# Antibody variants against a bacterial DUF2158 domain-containing protein

Target sequence (residues unprefixed): MAEIKVGDRVMLKSGGPVMTVNEINDNDVSCQWFEGSNIKGATFVKEVLKKYSSTVSGSGYSNFS

Starting antibody Fv (heavy chain H:, light chain L:, each numbered sequentially): VH: QVQLVQSGAEVKKPGSSVKVSCKASGGTFRNRGLSWVRQAPGQGLEWMGWIFRILGYENYAQKFQGRVIITADESSNTAYMELNSLKSEDTAVYYCAKPLPEYTTPNSFTSTMALAIWGQGTMVTVSS VL: DIVLTQTPLSLPVSLGDQASISCRSSQSLLDSDGNTRLHWYLQKPGQSPKLLIYKVSNRFSGVPDRFSGSGSGTDFTLKISRVEAEDLGVYFCSQSLSIDAITFGAGTKLELK

A model of the two together, with the target as the first chain:
Amino acid sequence: MAEIKVGDRVMLKSGGPVMTVNEINDNDVSCQWFEGSNIKGATFVKEVLKKYSSTVSGSGYSNFS
Amino acid sequence: QVQLVQSGAEVKKPGSSVKVSCKASGGTFRNRGLSWVRQAPGQGLEWMGWIFRILGYENYAQKFQGRVIITADESSNTAYMELNSLKSEDTAVYYCAKPLPEYTTPNSFTSTMALAIWGQGTMVTVSS
Amino acid sequence: DIVLTQTPLSLPVSLGDQASISCRSSQSLLDSDGNTRLHWYLQKPGQSPKLLIYKVSNRFSGVPDRFSGSGSGTDFTLKISRVEAEDLGVYFCSQSLSIDAITFGAGTKLELK
Repeated sequence: MAEIKVGDRVMLKSGGPVMTVNEINDNDVSCQWFEGSNIKGATFVKEVLKKYSSTVSGSGYSNFS
Repeated sequence: QVQLVQSGAEVKKPGSSVKVSCKASGGTFRNRGLSWVRQAPGQGLEWMGWIFRILGYENYAQKFQGRVIITADESSNTAYMELNSLKSEDTAVYYCAKPLPEYTTPNSFTSTMALAIWGQGTMVTVSS
Repeated sequence: DIVLTQTPLSLPVSLGDQASISCRSSQSLLDSDGNTRLHWYLQKPGQSPKLLIYKVSNRFSGVPDRFSGSGSGTDFTLKISRVEAEDLGVYFCSQSLSIDAITFGAGTKLELK
């Protein structure tokens, strides 16, 4: 089953920015993203995240709508 | 804990290229957010560019646009800086450096883009 | 590019003196998130630069409390309350307000009289 992995684009199920997965330790997923010129990071439990993925053949990524 | 170890000194002729490596060691280092900074003999520090490969970000100082390429190999924890069309004024020590994360909680941070960890430097001499 | 002007360029001291180094920016370094993106580095002879102070006044890990930073907008100061031999070297200010054009001051050499 294709689960969240390092390099994936994700976002909180509750909304917010698209983030990149930097590291996974068990159920803890460390993410990074740009906010303006700042680089932000935070660690979330896996269950609060959803993948932000391409809608075309599973390659690249798509706009989140 | 994390250390940046750079490749050895190089002597180059004008018109050639140089490729300097920067390897993370001494701990877990997964993100390749790195900057390159150079220092000509007796001179100040000069920023060359950033790469944050996991974020898909790279950018170069205007002075080096078109001559510098910064890359990273995630499998080996190694970043590279290649400078093309070398001139005598490119004689300098080249440093790689990693930005500082500032933690607001144990689980969240903002990167200040201040350079917290520096490699030992690589002397590149361009002589005719 | 944002120009950082450091004064003095050379600062002769005796050990135990207080030292003060100025950095002036060509524009405000206050970011939209309320942070001021001005940092200080020390380069000891024959060594790589080392981060001392980030965002004006925050000491980096392991930096002694005799180092302090202050300022706002365009005018910034690094102070050393009692200079020790290990503090000798060149001090650089740097700005990261634009990550596309990071710049450094020319440096201030702290040296023995």

Every structure and outcome here comes from computation, and none has been measured in an experiment.

## The heavy-chain loops around Phe34 and Ile39

Q: How does H:Ser111Ile rate as a change to binding?

A: Beneficial, the prediction says. In CDR-H3, both residues pair backbones with target Ile39 and rest against it. Isoleucine probably offers that hydrophobic neighbour a better surface than small, polar serine. This variant becomes the parent, the design that subsequent substitutions build on.

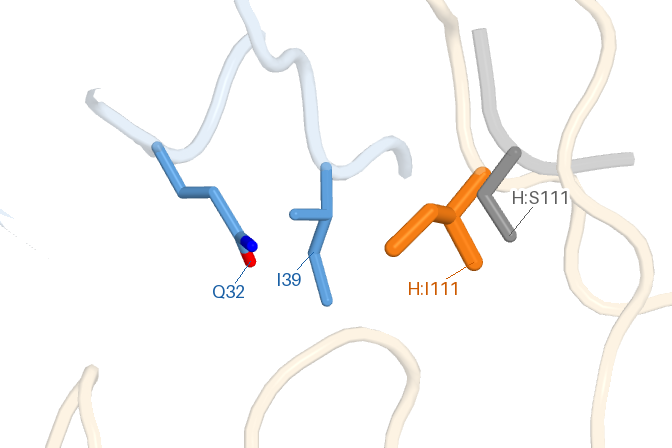
H:Ser111Ile beside Gln32 and Ile39, with the old side chain gray, the new one orange and target residues blue. Each close-up shows one of several predicted models, with close polar atoms joined by dashes; the text goes by what most predictions agree on, which may be fewer bonds.

Q: Is binding lower or higher after H:Asn31Glu/H:Gly56Ala/H:Phe109Leu/L:Asp100Tyr?

A: Predicted to be lower. In the parent, H:Asn31 hydrogen-bonds to target Asn22 and Gln32, while H:Phe109 lies against Gln32 and Gly41. The other two positions make little contact. The variant cannot be placed reliably, so its contacts are unknown.

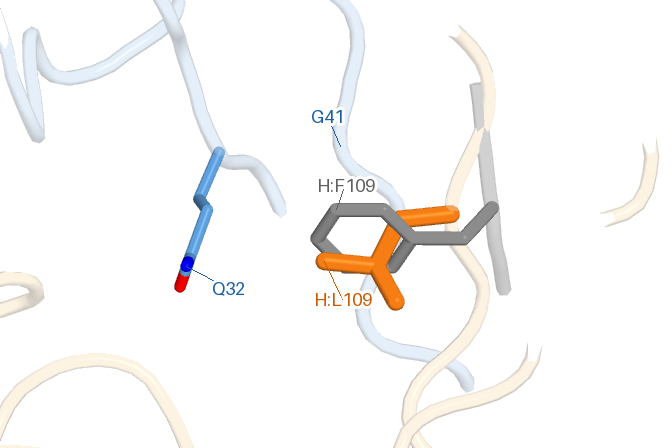
H:Phe109Leu with target Gln32 and Gly41.

Q: Does H:Tyr57His/H:Glu58Thr damage the interface?

A: No, predicted binding holds about level, and the parent stays. Histidine takes over tyrosine's CDR-H2 contact with target Phe34, suggesting that another ring can serve there. Neither residue at H:58 engages the target consistently.

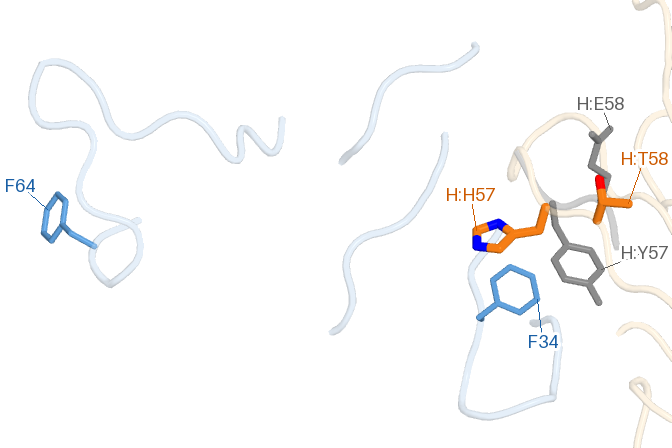
H:Tyr57His/H:Glu58Thr with target Phe34 and Phe64.

Q: How does H:Trp50Val/H:Ile54Ser/H:Tyr57Glu/L:Ile99Asn rate?

A: Harmful to predicted binding. The parent sets H:Trp50 against target Ile39, H:Tyr57 against Phe34 and L:Ile99 against Ser37, while H:Ile54 skims the surface. No dependable pose emerges, but smaller or more polar replacements plausibly strip away hydrophobic packing.

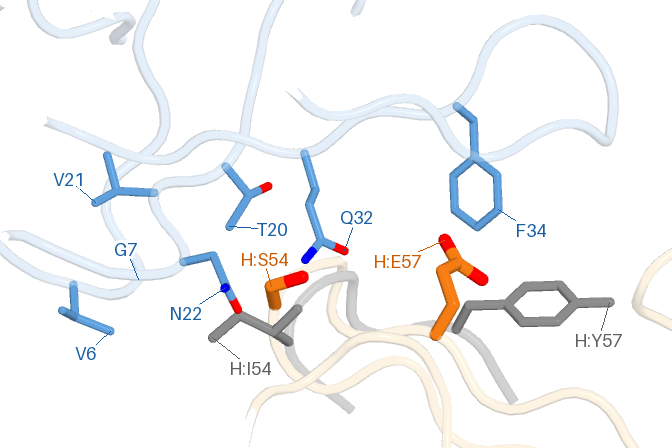
H:Ile54Ser/H:Tyr57Glu with target residues including Thr20, Asn22 and Phe34.

## Polar contacts at Gln32 and Asn38

Q: Does binding fall or rise with H:Phe109Tyr/H:Met113Gln?

A: It is predicted to rise, making this the new parent. Tyrosine keeps the backbone pairing with target Gly41 and hydrogen-bonds to Gln32, presumably through its added hydroxyl. H:113 gives up a faint contact with Ser37. Elsewhere, L:Ile99 reaches Ile39, while L:Asp33 and L:Arg37 lose their bonds to Asn38. The tyrosine is a tempting explanation, but neither substitution is tested alone.

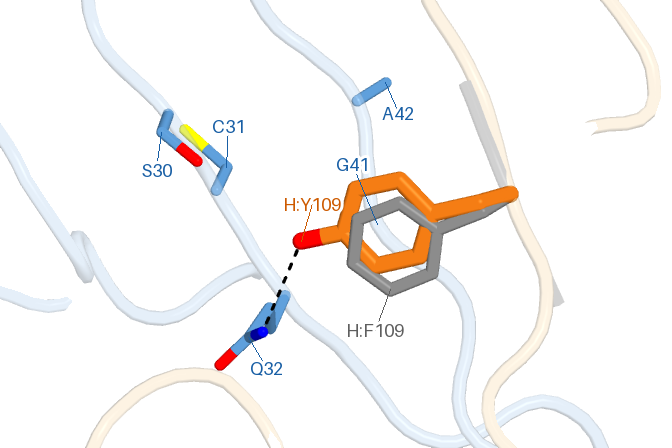
H:Phe109Tyr with target residues including Gln32 and Gly41.

Q: Does H:Asn31Lys/H:Tyr57Phe/L:Asn35Asp/L:Arg37Gln hurt the interface?

A: No, modelled binding benefits, and all four carry forward. In CDR-L1, L:Asp35 and L:Gln37 hydrogen-bond to target Asn38, where their predecessors made little or no contact, and L:Gln37 also meets Ser37. H:Phe57 stays against Phe34, while H:Lys31 loses a backbone bond to Gln32.

Nearby, H:Thr112 bonds to Asn38 and H:Trp50 reaches Phe34, although L:Ile99 leaves Ile39 and L:Asp33 approaches the similarly charged Glu35. An amide both donates and accepts hydrogen bonds, so the network around Asn38 may outweigh those costs.

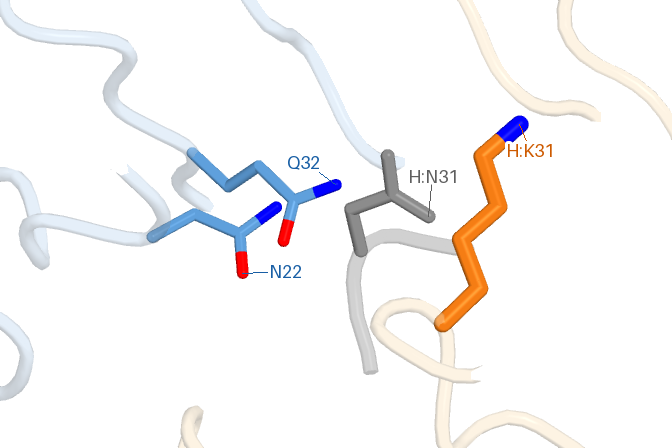
H:Asn31Lys with target Asn22 and Gln32.

## The CDR-H3 strand pairing and its neighbours

Q: What is the verdict on H:Phe57Trp/H:Asn107Asp/H:Ile111Phe/L:Leu97Trp?

A: Very harmful to predicted binding. The positions keep their respective target partners: Phe34, Thr43, Ile39 and Ser37. However, H:Leu55 leaves Phe34 and Ile39 for Thr20. The bulkier rings may crowd it off the hydrophobic patch, a loss that new contacts with Val6 and Ser37 apparently cannot repay.

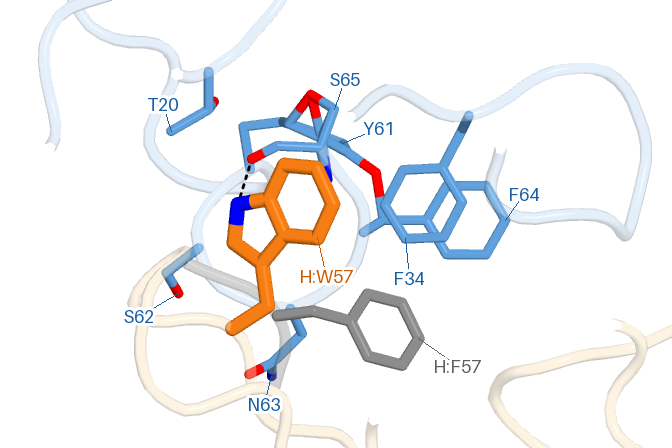
H:Phe57Trp with target residues including Thr20, Phe34 and Phe64, the old binder overlaid on the new pose.

Q: Is binding weaker or stronger after H:Phe52Val/H:Tyr109Phe/H:Ile111Ser/L:Ile99Leu?

A: Weaker, as modelled. H:Phe109 lacks the hydrogen bond to target Gln32, and H:Ser111 holds Ile39 only through the backbone. H:Val52 trades Gln32 for Phe34, while L:Leu99 keeps the same partners. Bonds from H:Thr110 to Lys40 and L:Asp35 to Asn38 also vanish. Undoing the earlier H:111 gain probably contributes.

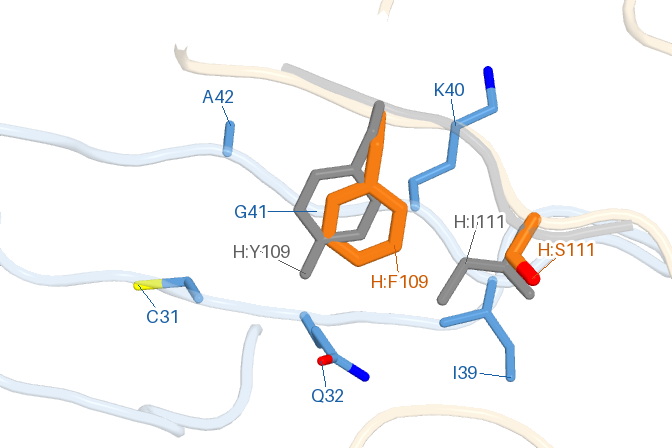
H:Tyr109Phe/H:Ile111Ser with target residues including Gln32, Ile39 and Gly41.

Q: Would H:Leu55Asn/H:Ser108His/H:Tyr109Ala/H:Ile111Tyr damage the interface?

A: Yes, predicted binding suffers badly. The parent's H:Leu55 spans target Gln32, Phe34 and Ile39, while H:Ser108, H:Tyr109 and H:Ile111 line the strand at Ala42, Gly41 and Ile39. Both patches may be disrupted, though the complex is too uncertain to show how.

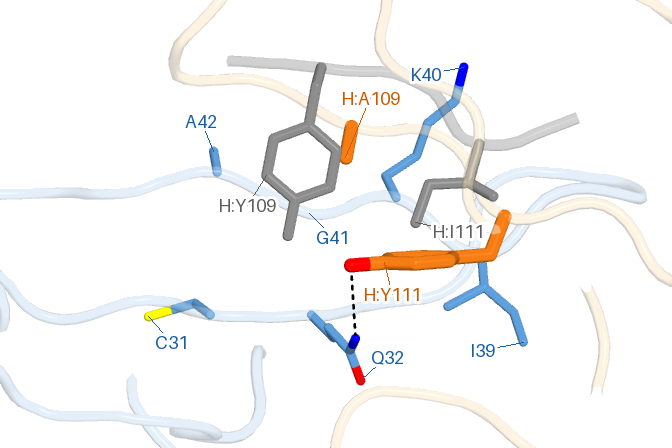
H:Tyr109Ala/H:Ile111Tyr with target residues including Gln32, Ile39 and Gly41.

Q: How should we rate H:Asn107Leu/H:Thr110Glu/L:Ser32Asp?

A: Harmful, according to the prediction. H:Glu110 replaces threonine's hydrogen bond to target Lys40 with a salt bridge and also bonds to Asn38. H:Leu107 keeps the backbone pairing with Thr43, and L:32 loses only a glancing touch on Gly36. These promising contacts do not explain the decline.

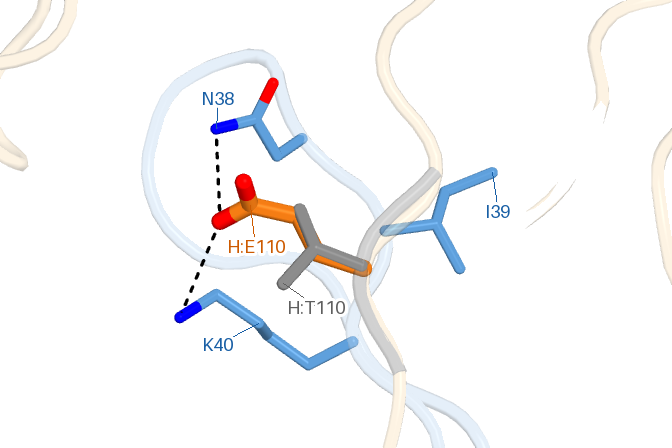
H:Thr110Glu with target Asn38, Ile39 and Lys40.

Q: Is binding lower or higher with H:Phe52Trp/H:Ile111Leu?

A: Much lower, by computation. Both positions still touch target Ile39, and H:52 still meets Gln32, but the binder shifts. H:Arg30 loses its bond to the Asn22 backbone, and H:Thr112 and L:Asp35 lose theirs to Asn38. Side-chain shape seems to matter here even when the chemistry is conserved.

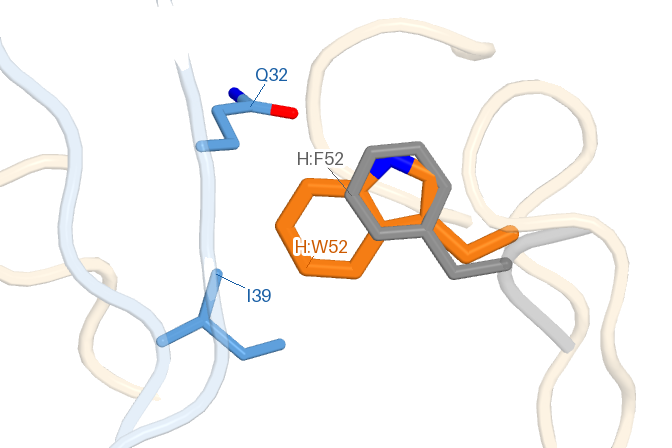
H:Phe52Trp with target Gln32 and Ile39, the old binder overlaid on the new pose.

Q: Does H:Ile111Thr/H:Thr112Leu/L:Ser96Ala harm the interface?

A: Yes, binding is expected to suffer. H:Thr111 retains the contacts with target Ile39, but H:Leu112 has no hydroxyl and loses the bond to Asn38. L:Asp35 loses its Asn38 bond too, L:96 and L:Gln37 leave Ser37, and H:Trp50 leaves Phe34. A thinner polar network may be part of the cost.

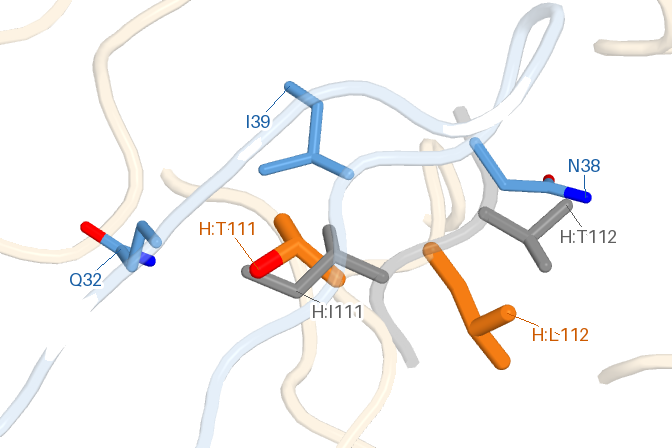
H:Ile111Thr/H:Thr112Leu with target Gln32, Asn38 and Ile39.

Q: How does H:Asn107Phe/H:Ser108Asn/H:Ile111Phe/H:Thr112Tyr fare?

A: It is predicted to be very harmful. In the parent, these CDR-H3 residues follow target Thr43, Ala42, Ile39 and Asn38. Three added rings may obstruct the close backbone pairing, but there is no trustworthy pose to confirm it.

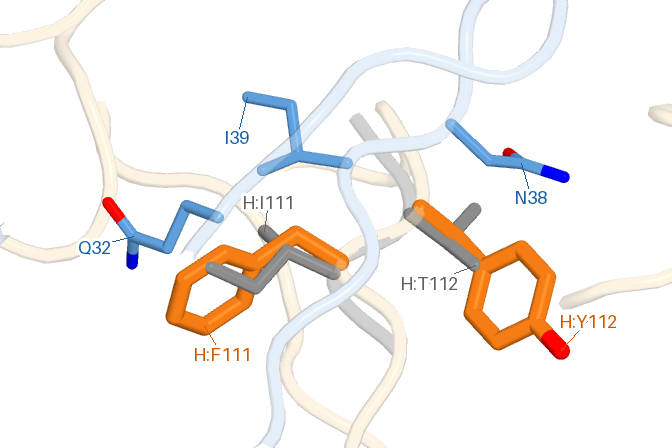
H:Ile111Phe/H:Thr112Tyr with target Gln32, Asn38 and Ile39.

## CDR-H2 and CDR-L1 on the flanks

Q: Does binding go down or up after H:Phe52Pro/L:Asp35Asn/L:Gln37Arg?

A: Sharply down, in the prediction. Proline only grazes target Ile39, where phenylalanine covered it and Gln32. The binder moves, and H:Leu55 loses both those partners. L:Arg37 still bonds to Asn38, but L:Asn35 and H:Thr112 do not. Hydrophobic and polar contacts appear to erode together.

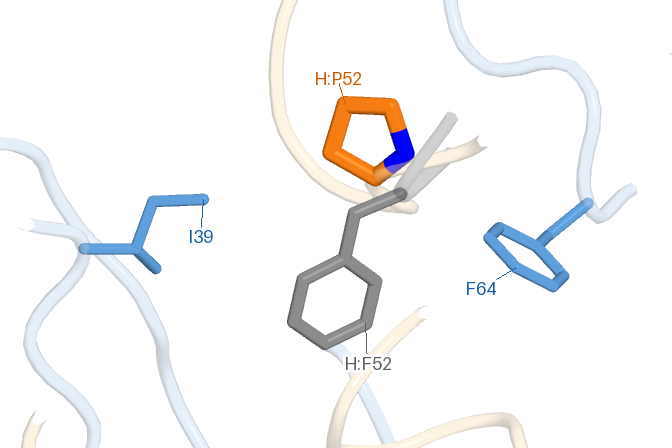
H:Phe52Pro with target Ile39 and Phe64, the old binder overlaid on the new pose.

Q: Is H:Arg30Ser/H:Phe52Val/H:Ile111Ser/L:Gln37Arg damaging?

A: Yes, computed binding drops steeply. The parent uses H:Arg30 at the target's Asn22 backbone, H:Phe52 and H:Ile111 at Ile39, and L:Gln37 at Ser37 and Asn38. The new arrangement is unresolved, though shrinking two side chains around Ile39 plausibly contributes.

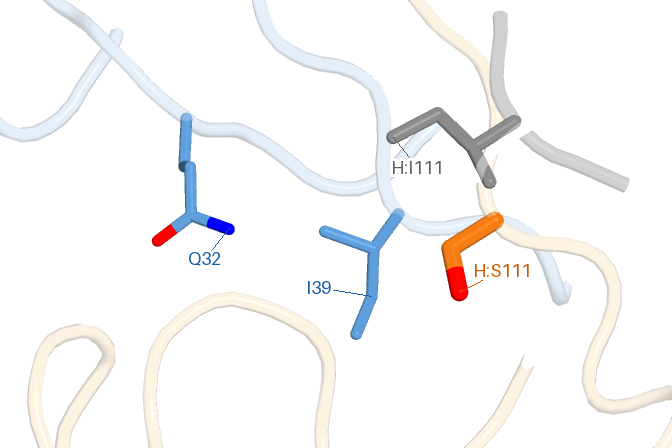
H:Ile111Ser with target Gln32 and Ile39.

Q: What is the verdict on H:Leu55Met/H:Tyr109Asn/H:Ile111Thr/L:Gln37Leu?

A: Strongly harmful to modelled binding, with no reliable structure to inspect. Leucine's side chain cannot reproduce glutamine's hydrogen bond to target Asn38, and the heavy-chain substitutions may loosen the parent's fit around Gln32, Phe34 and Ile39.

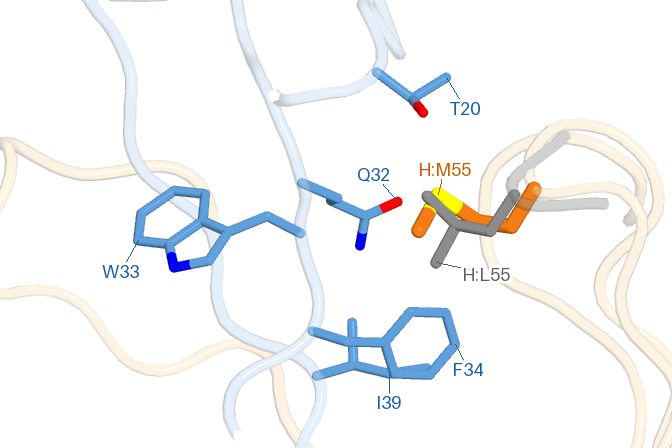
H:Leu55Met with target residues including Gln32, Phe34 and Ile39.

## The rim of the interface

Q: Is binding lower or higher after H:Ile54His/L:Ser32Thr/L:Ile99Leu?

A: Predicted to be higher, so this becomes the parent. H:54 remains in light contact around target Thr20 and Val21, L:32 still brushes Gly36, and L:99 stays against Phe34 and Ser37. H:Arg30 even loses its bond to the Asn22 backbone. The contacts leave this gain unexplained.

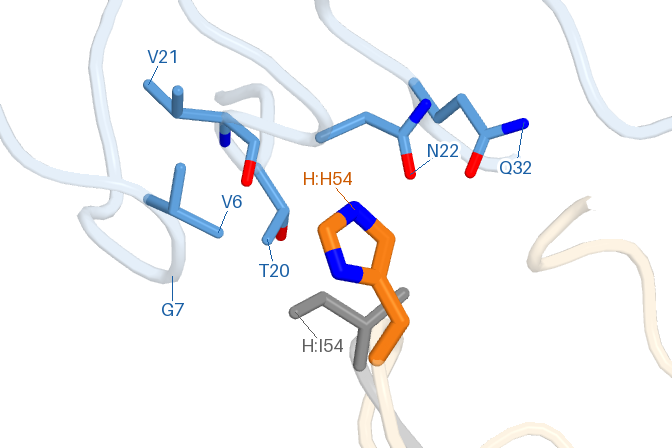
H:Ile54His with target residues including Thr20, Val21 and Asn22.

Q: Does H:Asn107Thr damage the interface?

A: No, predicted binding is essentially unchanged, and the parent is kept. Threonine preserves the backbone pairing with target Thr43 and adds packing there, while H:Trp50 loses Ile39. A bond between backbones may explain why either small polar residue serves.

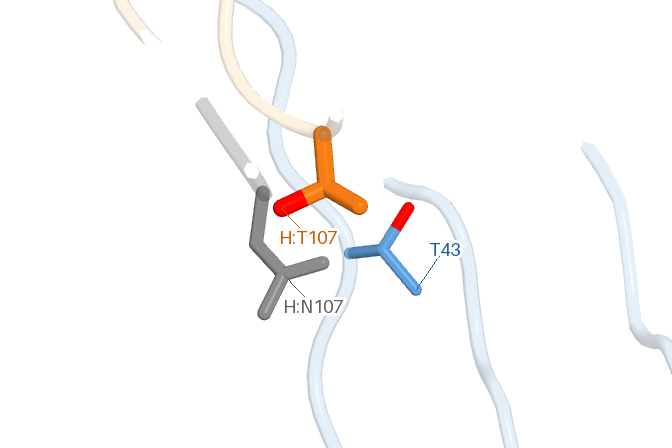
H:Asn107Thr with target Thr43.

## The whole interface

The best design carries H:Asn31Lys/H:Ile54His/H:Tyr57Phe/H:Phe109Tyr/H:Ser111Ile/H:Met113Gln and L:Ser32Thr/L:Asn35Asp/L:Arg37Gln/L:Ile99Leu. Its predicted binding is far better than the starting antibody's, with moderate confidence in the modelled interface.

Its sequence: VH: QVQLVQSGAEVKKPGSSVKVSCKASGGTFRKRGLSWVRQAPGQGLEWMGWIFRHLGFENYAQKFQGRVIITADESSNTAYMELNSLKSEDTAVYYCAKPLPEYTTPNSYTITQALAIWGQGTMVTVSS VL: DIVLTQTPLSLPVSLGDQASISCRSSQSLLDTDGDTQLHWYLQKPGQSPKLLIYKVSNRFSGVPDRFSGSGSGTDFTLKISRVEAEDLGVYFCSQSLSLDAITFGAGTKLELK

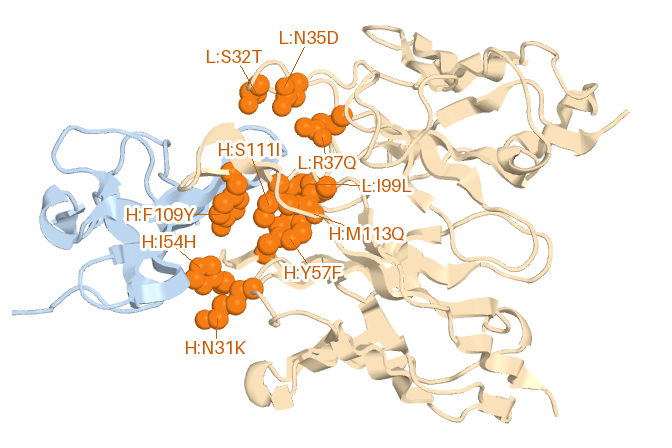
The final complex, with the target pale blue, the binder pale orange and side chains that differ from the start as orange spheres.

The predictions favor a binder whose CDR-H3 pairs backbones with target Ile39, Gly41 and Thr43. Isoleucine at H:111 is the best-supported choice: it helps on its own, and every variant replacing it does worse, though always alongside other substitutions. Tyrosine at H:109 supplies a hydrogen bond to Gln32, threonines at H:110 and H:112 serve Lys40 and Asn38, and H:107 accepts asparagine or threonine.

Around target Phe34 and Ile39, they favor a fitted hydrophobic surface of H:Trp50, H:Phe52, H:Leu55, L:Leu99 and a modest ring at H:57. At Asn38, they favor polar partners such as L:Asp35 and L:Gln37. These preferences rest on combined substitutions, so they are less certain.

The changes to avoid, on this computed evidence, are resizing H:Phe52, loading CDR-H3 with extra rings, stripping hydrophobic side chains from around Ile39 and removing the partners of Asn38.